# Antibody Fv substitutions against a DUF4145 domain

The target was a DUF4145 domain-containing protein from Paenibacillus.

Target sequence: MDQAFKAFEATISHIHEKICGSNYTGTTRLQLSSMIDRMSKRNMIDQEKQSRYHKLRNIRNMNAHPSFQT

Starting Fv, numbered sequentially along each chain: VH: QVQLVESGPGRVKPSQTLSLTCTVSGDSVSNEYHTWNWIRQPAGKELEWIGRINHKGIASYNPSLKSRVTISVDRSKNEFSLTLNSVTAADTAVYFCGRESALINFAYWGQGTLVTVSS VL: AIQMTQSPSTLSASVGDRVTITCRASQDVRTDLAWYQQKPGKAPKLLIYDASNLLSGVPTRFSGSGSGTEFTLTISSLQPDDFASYYCQQDRGDDTFGRGTKVEIK

Structure prediction before any mutation:
Amino acid sequence: MDQAFKAFEATISHIHEKICGSNYTGTTRLQLSSMIDRMSKRNMIDQEKQSRYHKLRNIRNMNAHPSFQT
Amino acid sequence: QVQLVESGPGRVKPSQTLSLTCTVSGDSVSNEYHTWNWIRQPAGKELEWIGRINHKGIASYNPSLKSRVTISVDRSKNEFSLTLNSVTAADTAVYFCGRESALINFAYWGQGTLVTVSS
Amino acid sequence: AIQMTQSPSTLSASVGDRVTITCRASQDVRTDLAWYQQKPGKAPKLLIYDASNLLSGVPTRFSGSGSGTEFTLTISSLQPDDFASYYCQQDRGDDTFGRGTKVEIK
Repeated sequence: MDQAFKAFEATISHIHEKICGSNYTGTTRLQLSSMIDRMSKRNMIDQEKQSRYHKLRNIRNMNAHPSFQT
Repeated sequence: QVQLVESGPGRVKPSQTLSLTCTVSGDSVSNEYHTWNWIRQPAGKELEWIGRINHKGIASYNPSLKSRVTISVDRSKNEFSLTLNSVTAADTAVYFCGRESALINFAYWGQGTLVTVSS
Repeated sequence: AIQMTQSPSTLSASVGDRVTITCRASQDVRTDLAWYQQKPGKAPKLLIYDASNLLSGVPTRFSGSGSGTEFTLTISSLQPDDFASYYCQQDRGDDTFGRGTKVEIK
């Protein structure tokens, strides 16, 4: 679980750096969801990887959910 | 610095094939983070996306043009190309090449090339 | 195809004015919307991606907002360099552009 999260975060940061030329500082839930869908639409990832990234995004969002923090 | 430059004939006769090439510098057409796109704009009208091609050579096309359009990549020359068959006067436009990514839309464009379809 | 309805088609304004341009999508595009500036004889210039993210190097007087089907581009204090045509573009489906808004002097 921690290894899968670290791998996912590293992938997002790498993509952000390659596209924007800057460090990843955070991505909103909608922005990250749209980014995953656009990668699949542009054939950068296949549908299986798209589904896997969405599963990881959902786990990440639950861990960061404000109701768990309070 | 990333630069895209369109090249090709300025005039094409009706029913013939329009062919354009975009030469890329400062980046590679094999870059897995970007797609290579063609967009056109008739005089005084809106922009129309024609299609894209990725680093694997997988293309996607505007459904309204799909039957007539082909986009290809030449990795050795660092170029990508547009072929549009059976042109009519309605295909007269400025043609742009553009680079797109999953995060940032078209931040890099060529200067555009006017293609006129006339007898 | 997702239709983009842009309004107004032409807008007359003075330097210093607050300018607002609206774009409506025929179906939900989430935040998959970009704004471009285009001057005659030039390629479009990307201003805003993902509805509200200002591209690096674009003046901060430009801002974007909205999600779903309704979006706005705002220029907080119009400058001489801002007289141009503006286009929205959705990226949820096959890319489609609005018809443009021409911002003219006066």

All structures and effects on binding described here came from computation, and none was measured.

## Charged contacts with D37, R38 and R42

Round 1 tested L:R30E in CDR-L1 (H: and L: mark the antibody's chains; target residues have no prefix). The arginine hydrogen-bonded to S33 and formed a salt bridge with D37. The substitution was predicted to weaken binding, and the starting design remained the current lead. The variant could not be placed reliably on the target, so its contacts offered no explanation.

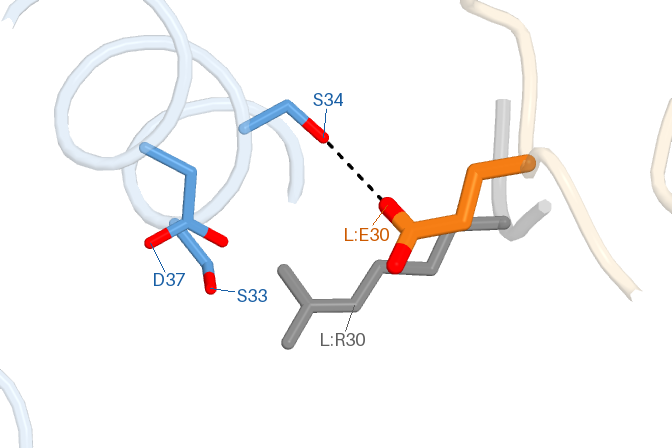
L:R30E near S33, S34 and D37, with the old side chain gray, the new one orange and target residues blue. Throughout, dashed lines are the polar contacts of just the one model drawn; some don't hold up in repeat predictions, and the text doesn't count them.

Round 2 made H:E100D in CDR-H3, shortening a glutamate that lay against R42 and paired with its charge. This gave a predicted gain and became the current lead. The aspartate kept the salt bridge, H:A102 and L:D91 gained packing against R38, and H:Y33 lost its hydrogen bond to H14. The shorter acid may have let the neighboring loops settle closer to R38.

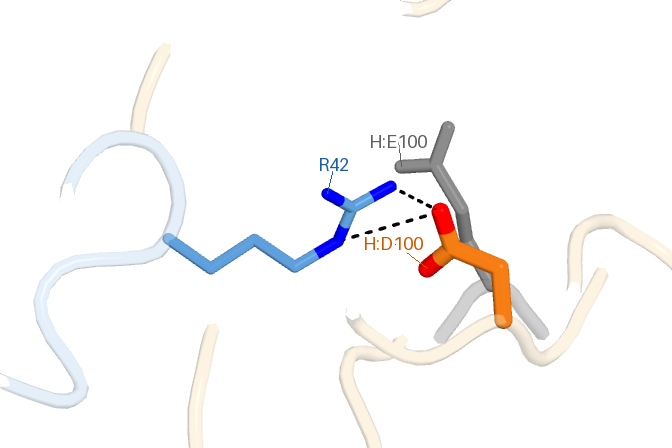
H:E100D beside R42.

In round 3, L:D50E lengthened a CDR-L2 aspartate that touched Q31 and formed a salt bridge with R38. Predicted binding was essentially unchanged, and the substitution was dropped. Glutamate made the same contacts, suggesting that extra reach alone added little. Elsewhere, the backbone of H:S101 gained a hydrogen bond to R42.

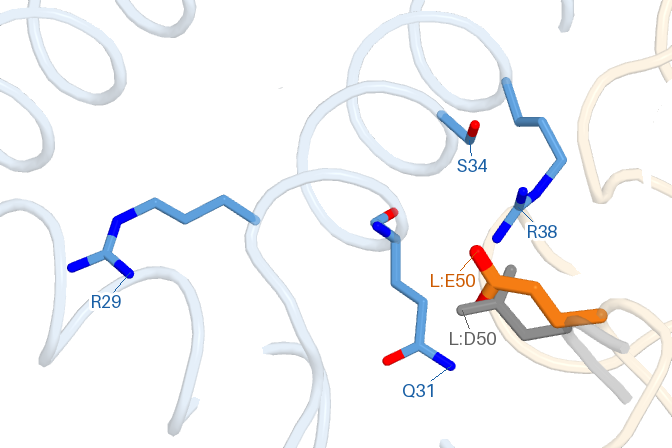
L:D50E with R29, Q31, S34 and R38.

## Heavy-chain loops near N43 and M44

Round 4 reversed a CDR-H1 charge with H:E32R, where the glutamate only grazed M44. The prediction hardly moved, and the current lead stood. Arginine was just as peripheral, which probably explained the indifference to charge. Hydrogen bonds appeared from H:Y33 to H14 and from H:S101 to R42.

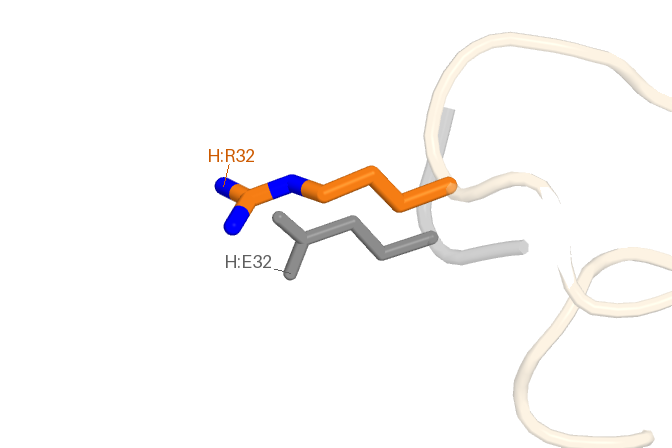
H:E32R, with no target residue near enough to be drawn.

H:N54S, in round 5, replaced a CDR-H2 asparagine that hydrogen-bonded to the backbone of R42 and N43. It brought neither a predicted gain nor a loss and was not kept. Serine simply rested against N43, but new hydrogen bonds from H:S60 to N43 and H:S101 to R42 may have compensated.

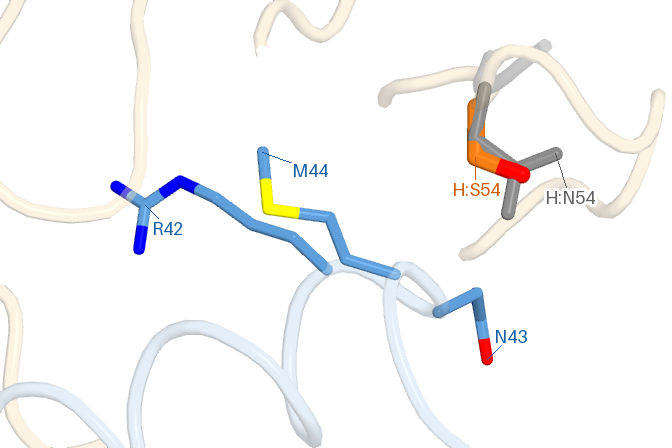
H:N54S beside R42, N43 and M44.

Round 6 tried H:K56A in the same loop, removing a lysine that brushed N43 and M44. Binding was predicted to stay about level, so the lysine stayed. Alanine made no consistent target contact, and the H:S101 bond to R42 appeared again. The long side chain had apparently contributed little.

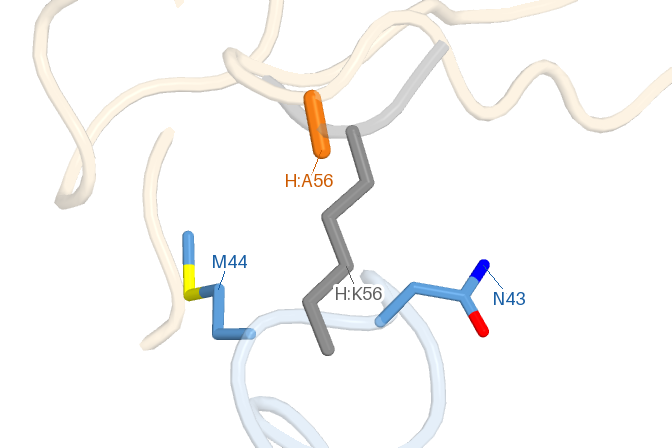
H:K56A near N43 and M44.

## The light chain along the S33–K41 helix

Round 7 returned to L:R30E, now in a design carrying H:E100D. The arginine still bonded to S33 and paired with D37. This time the substitution was predicted to strengthen binding, and it joined the current lead. Glutamate kept the S33 hydrogen bond but gave up the salt bridge. L:R92 gained packing against D37 and H:S101 bonded to R42, while H:L103 lost contact with I19.

These contacts did not clearly explain the gain, since the H:S101 bond had also appeared in neutral rounds. The contrast with round 1 could have reflected the changed background or the uncertainty of that earlier model.

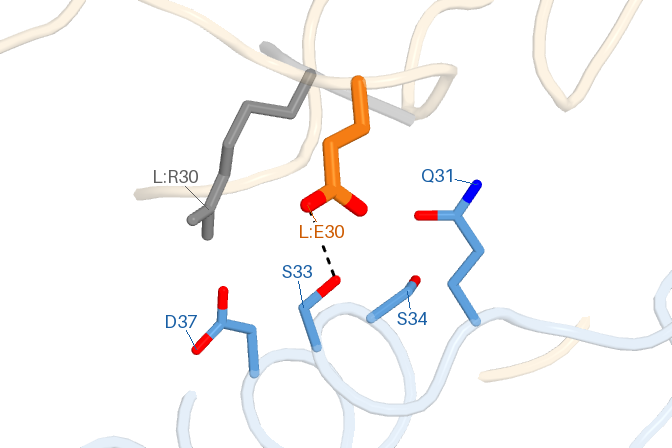
L:R30E with Q31, S33, S34 and D37.

In round 8, L:D91G removed a CDR-L3 side chain from a residue whose backbone hydrogen-bonded to K41. A predicted loss followed, and the aspartate was retained. Glycine preserved the backbone bond, but L:D32 lost its hydrogen bond to S34. Greater loop flexibility, or the removal of an acid near the target's basic residues, may have been responsible.

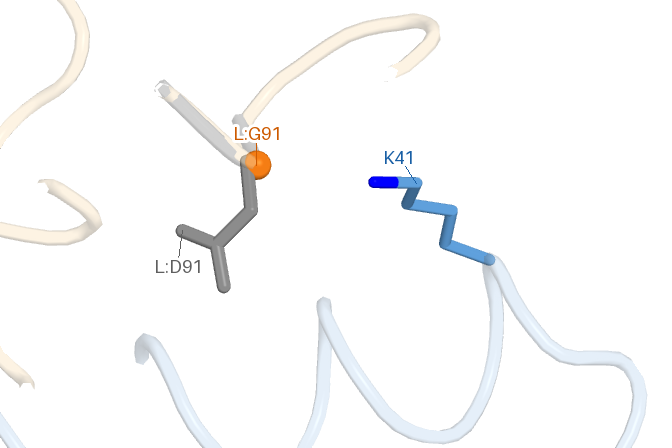
L:D91G near K41, with the old binder laid onto the new pose.

Round 9 examined L:D32N in CDR-L1, where the aspartate hydrogen-bonded to S34 and formed a salt bridge with R38. The predicted loss was large, leaving the current lead in place. Asparagine made only a hydrogen bond to R38. H:R52 and H:S101 lost contacts with R42, while H:L103 and L:D50 gained contacts with T25. Because the two side chains are so similar in size, the missing charge was the likeliest cause.

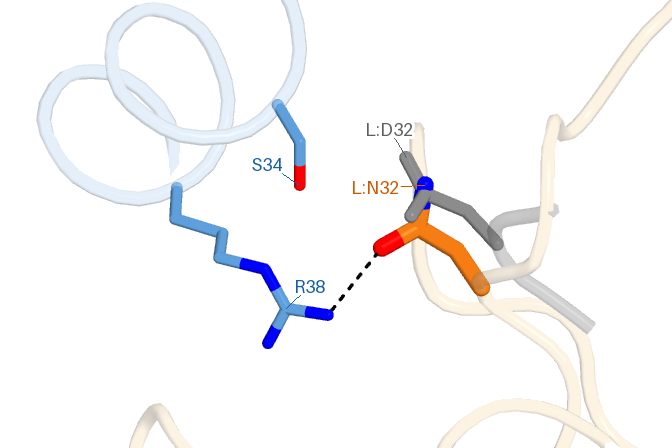
L:D32N beside S34 and R38.

## The two flanks of the interface

H:S60D, in round 10, put an acid in place of a CDR-H2 serine that lightly touched K41 and N43. It was predicted to weaken binding sharply and was discarded. Aspartate only skimmed N43 and formed no salt bridge with K41. So small a change in contacts did not account for so large a loss.

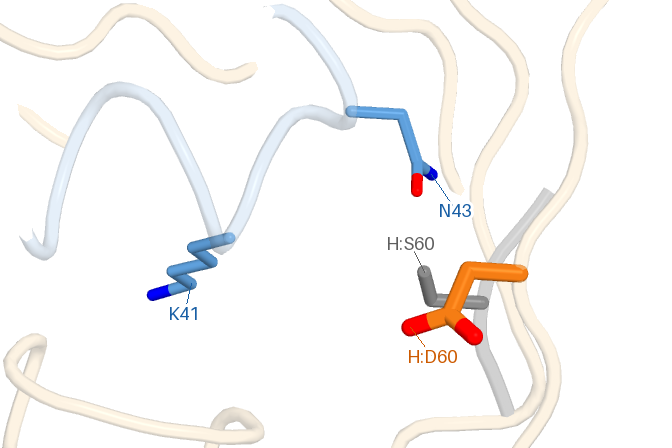
H:S60D near K41 and N43.

Round 11 introduced L:D50Y, replacing the aspartate that now lay against T25 and still paired with R38. The result was a predicted gain, and the tyrosine was carried forward. It packed against T25, T28 and L30 and hydrogen-bonded to the backbone of Q31. A broad ring with a polar tip seemed to suit this target loop well enough to outweigh the lost salt bridge.

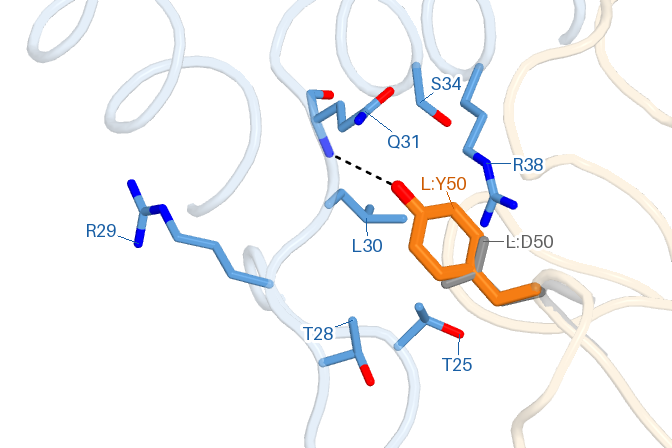
L:D50Y with T25, T28, L30, Q31 and R38.

In round 12, H:Y33W enlarged a CDR-H1 aromatic that rested on I19, C20 and G21. Predicted binding fell steeply, and the current lead was unchanged. The Fv shifted, placing tryptophan against T11 and I15. H:A102 left C20 for packing with R38 and M39, H:L103 lost S22 and T25, and H:N54 gained a bond to the N43 backbone. The larger ring probably did not fit the tyrosine's site, and its new position came at the expense of CDR-H3 contacts.

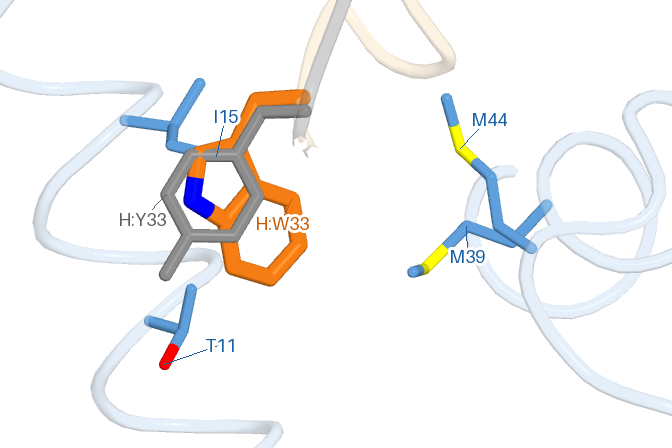
H:Y33W with T11, I15, M39 and M44, the old binder laid onto the new pose.

Round 13 swapped isomers with H:I58L, at a CDR-H2 position that packed against N43. No appreciable change was predicted, and isoleucine stayed. Leucine made the same contact, so the branching of the side chain appeared unimportant.

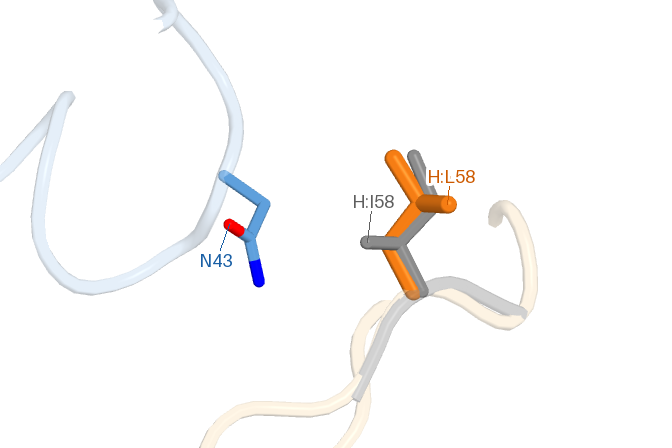
H:I58L beside N43.

## Around K41, R42 and R38

Round 14 tested H:R52D in CDR-H2. The arginine lay against K41 and R42, close to their like charges. Reversing its charge was predicted to weaken binding, and the substitution was set aside. Aspartate made only glancing contact with K41, while H:D100 lost its salt bridge to R42 and H:S101 its hydrogen bond. New bonds to R42 from the H:E32 and H:Y33 backbones, and H:H55 packing against M44, did not make up the difference. The long arginine may have held R42 in position for CDR-H3 despite the repulsion.

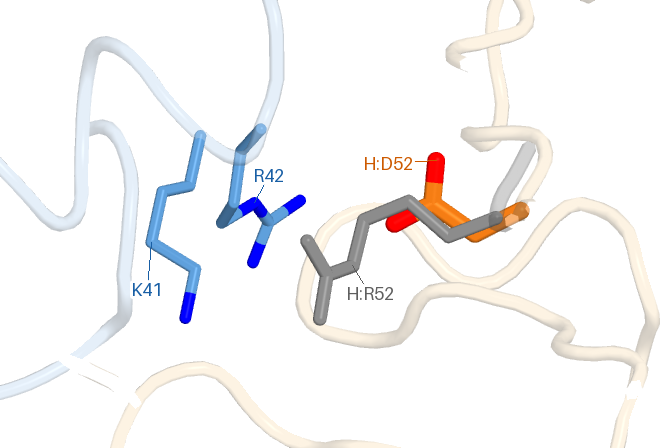
H:R52D near K41 and R42.

L:D95L, in round 15, placed a hydrophobic residue where a CDR-L3 aspartate formed a salt bridge with K41. A large predicted loss ruled it out. Leucine found no stable partner, and the Fv moved, taking H:Y33 from C20 and G21 toward H14, I15 and K18. The salt bridge had probably helped fix the antibody's orientation.

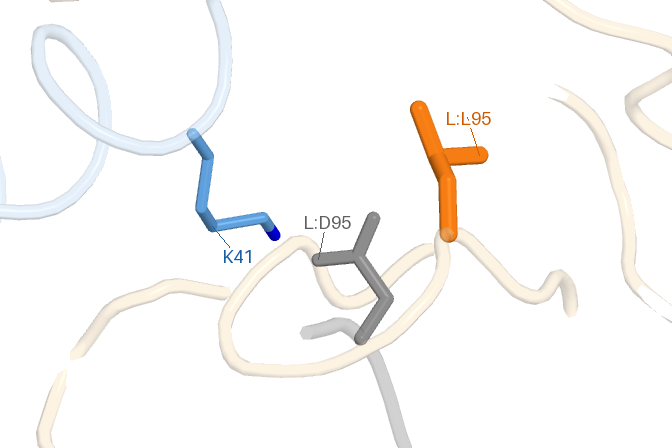
L:D95L near K41.

Round 16 tried L:Y50M, replacing the ring that covered T25, T28 and L30 and bonded to the Q31 backbone. Binding was predicted to weaken greatly, so tyrosine remained. Methionine lay against Q31 and S34 in a shifted complex. H:Y33 traded C20 and G21 for K18, H:S60 lost its bond to N43, and H:L103 and L:D91 gained contacts with R38. Methionine offered neither tyrosine's ring and hydroxyl nor the acids' salt bridge, which may explain its poor showing.

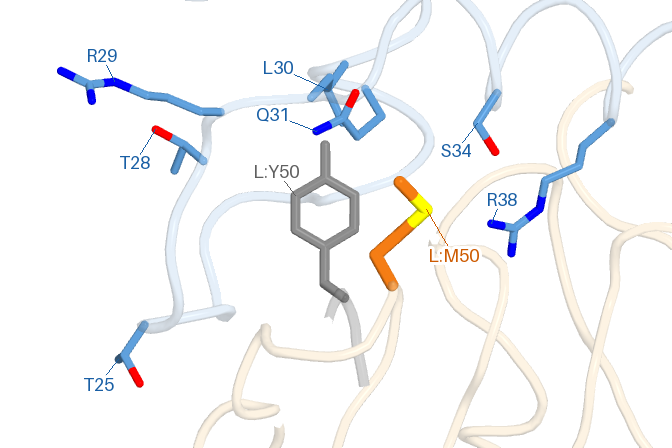
L:Y50M with T25, T28, L30, Q31 and S34.

Round 17 repeated L:D32N with L:Y50 present, the aspartate still engaging S34 and R38. Again the predicted loss was large, and the current lead held. Asparagine kept only a hydrogen bond to R38, and L:R92 lost its packing against D37. Similar results in two backgrounds supported the inference that this position needed its negative charge.

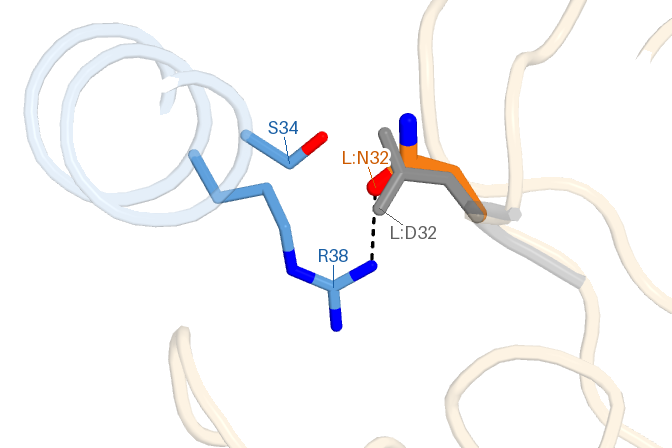
L:D32N with S34 and R38, the old binder laid onto the new pose.

## The resulting design

The best design carried H:E100D, L:R30E and L:D50Y. It was predicted to bind far more strongly than the starting Fv, with a confidently modelled interface.

Final sequence: VH: QVQLVESGPGRVKPSQTLSLTCTVSGDSVSNEYHTWNWIRQPAGKELEWIGRINHKGIASYNPSLKSRVTISVDRSKNEFSLTLNSVTAADTAVYFCGRDSALINFAYWGQGTLVTVSS VL: AIQMTQSPSTLSASVGDRVTITCRASQDVETDLAWYQQKPGKAPKLLIYYASNLLSGVPTRFSGSGSGTEFTLTISSLQPDDFASYYCQQDRGDDTFGRGTKVEIK

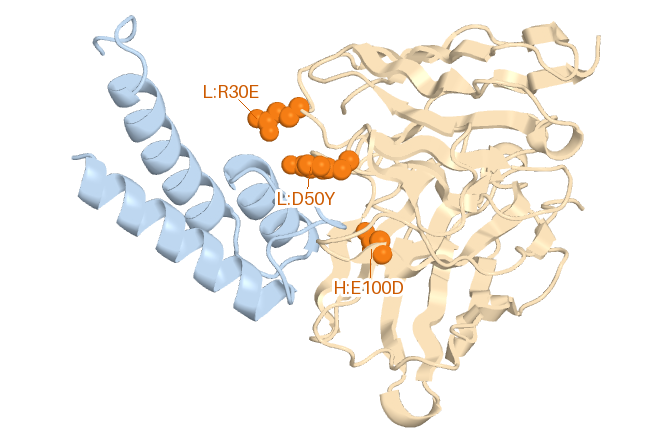
The whole final complex, with the target pale blue, the binder pale orange and side chains that differ from the start as orange spheres.

## What this target wants from a binder

The predictions favored precisely placed acids facing the target's basic residues: L:D32 and L:D91 at R38, L:D95 at K41, and H:D100 at R42, where aspartate outperformed glutamate. Across D37, L:R92 supplied the opposite charge. L:E30 was favored beside S33, although only in the H:E100D background and for unclear reasons.

On the flanks, the predictions favored two tyrosines, L:Y50 against the T25–Q31 loop and H:Y33 against I19–G21. They also favored keeping the long H:R52 against K41 and R42, and the small, neutral H:S60 beside N43. The single alternatives tried at H:E32, H:N54, H:K56 and H:I58 made little predicted difference.

The changes to avoid, by these predictions, were removing the charge of L:D32, L:D91 or L:D95, enlarging H:Y33 to tryptophan, and replacing L:Y50 with methionine. Adding acids merely because lysine or arginine lay nearby was also disfavored, as both H:R52D and H:S60D gave predicted losses.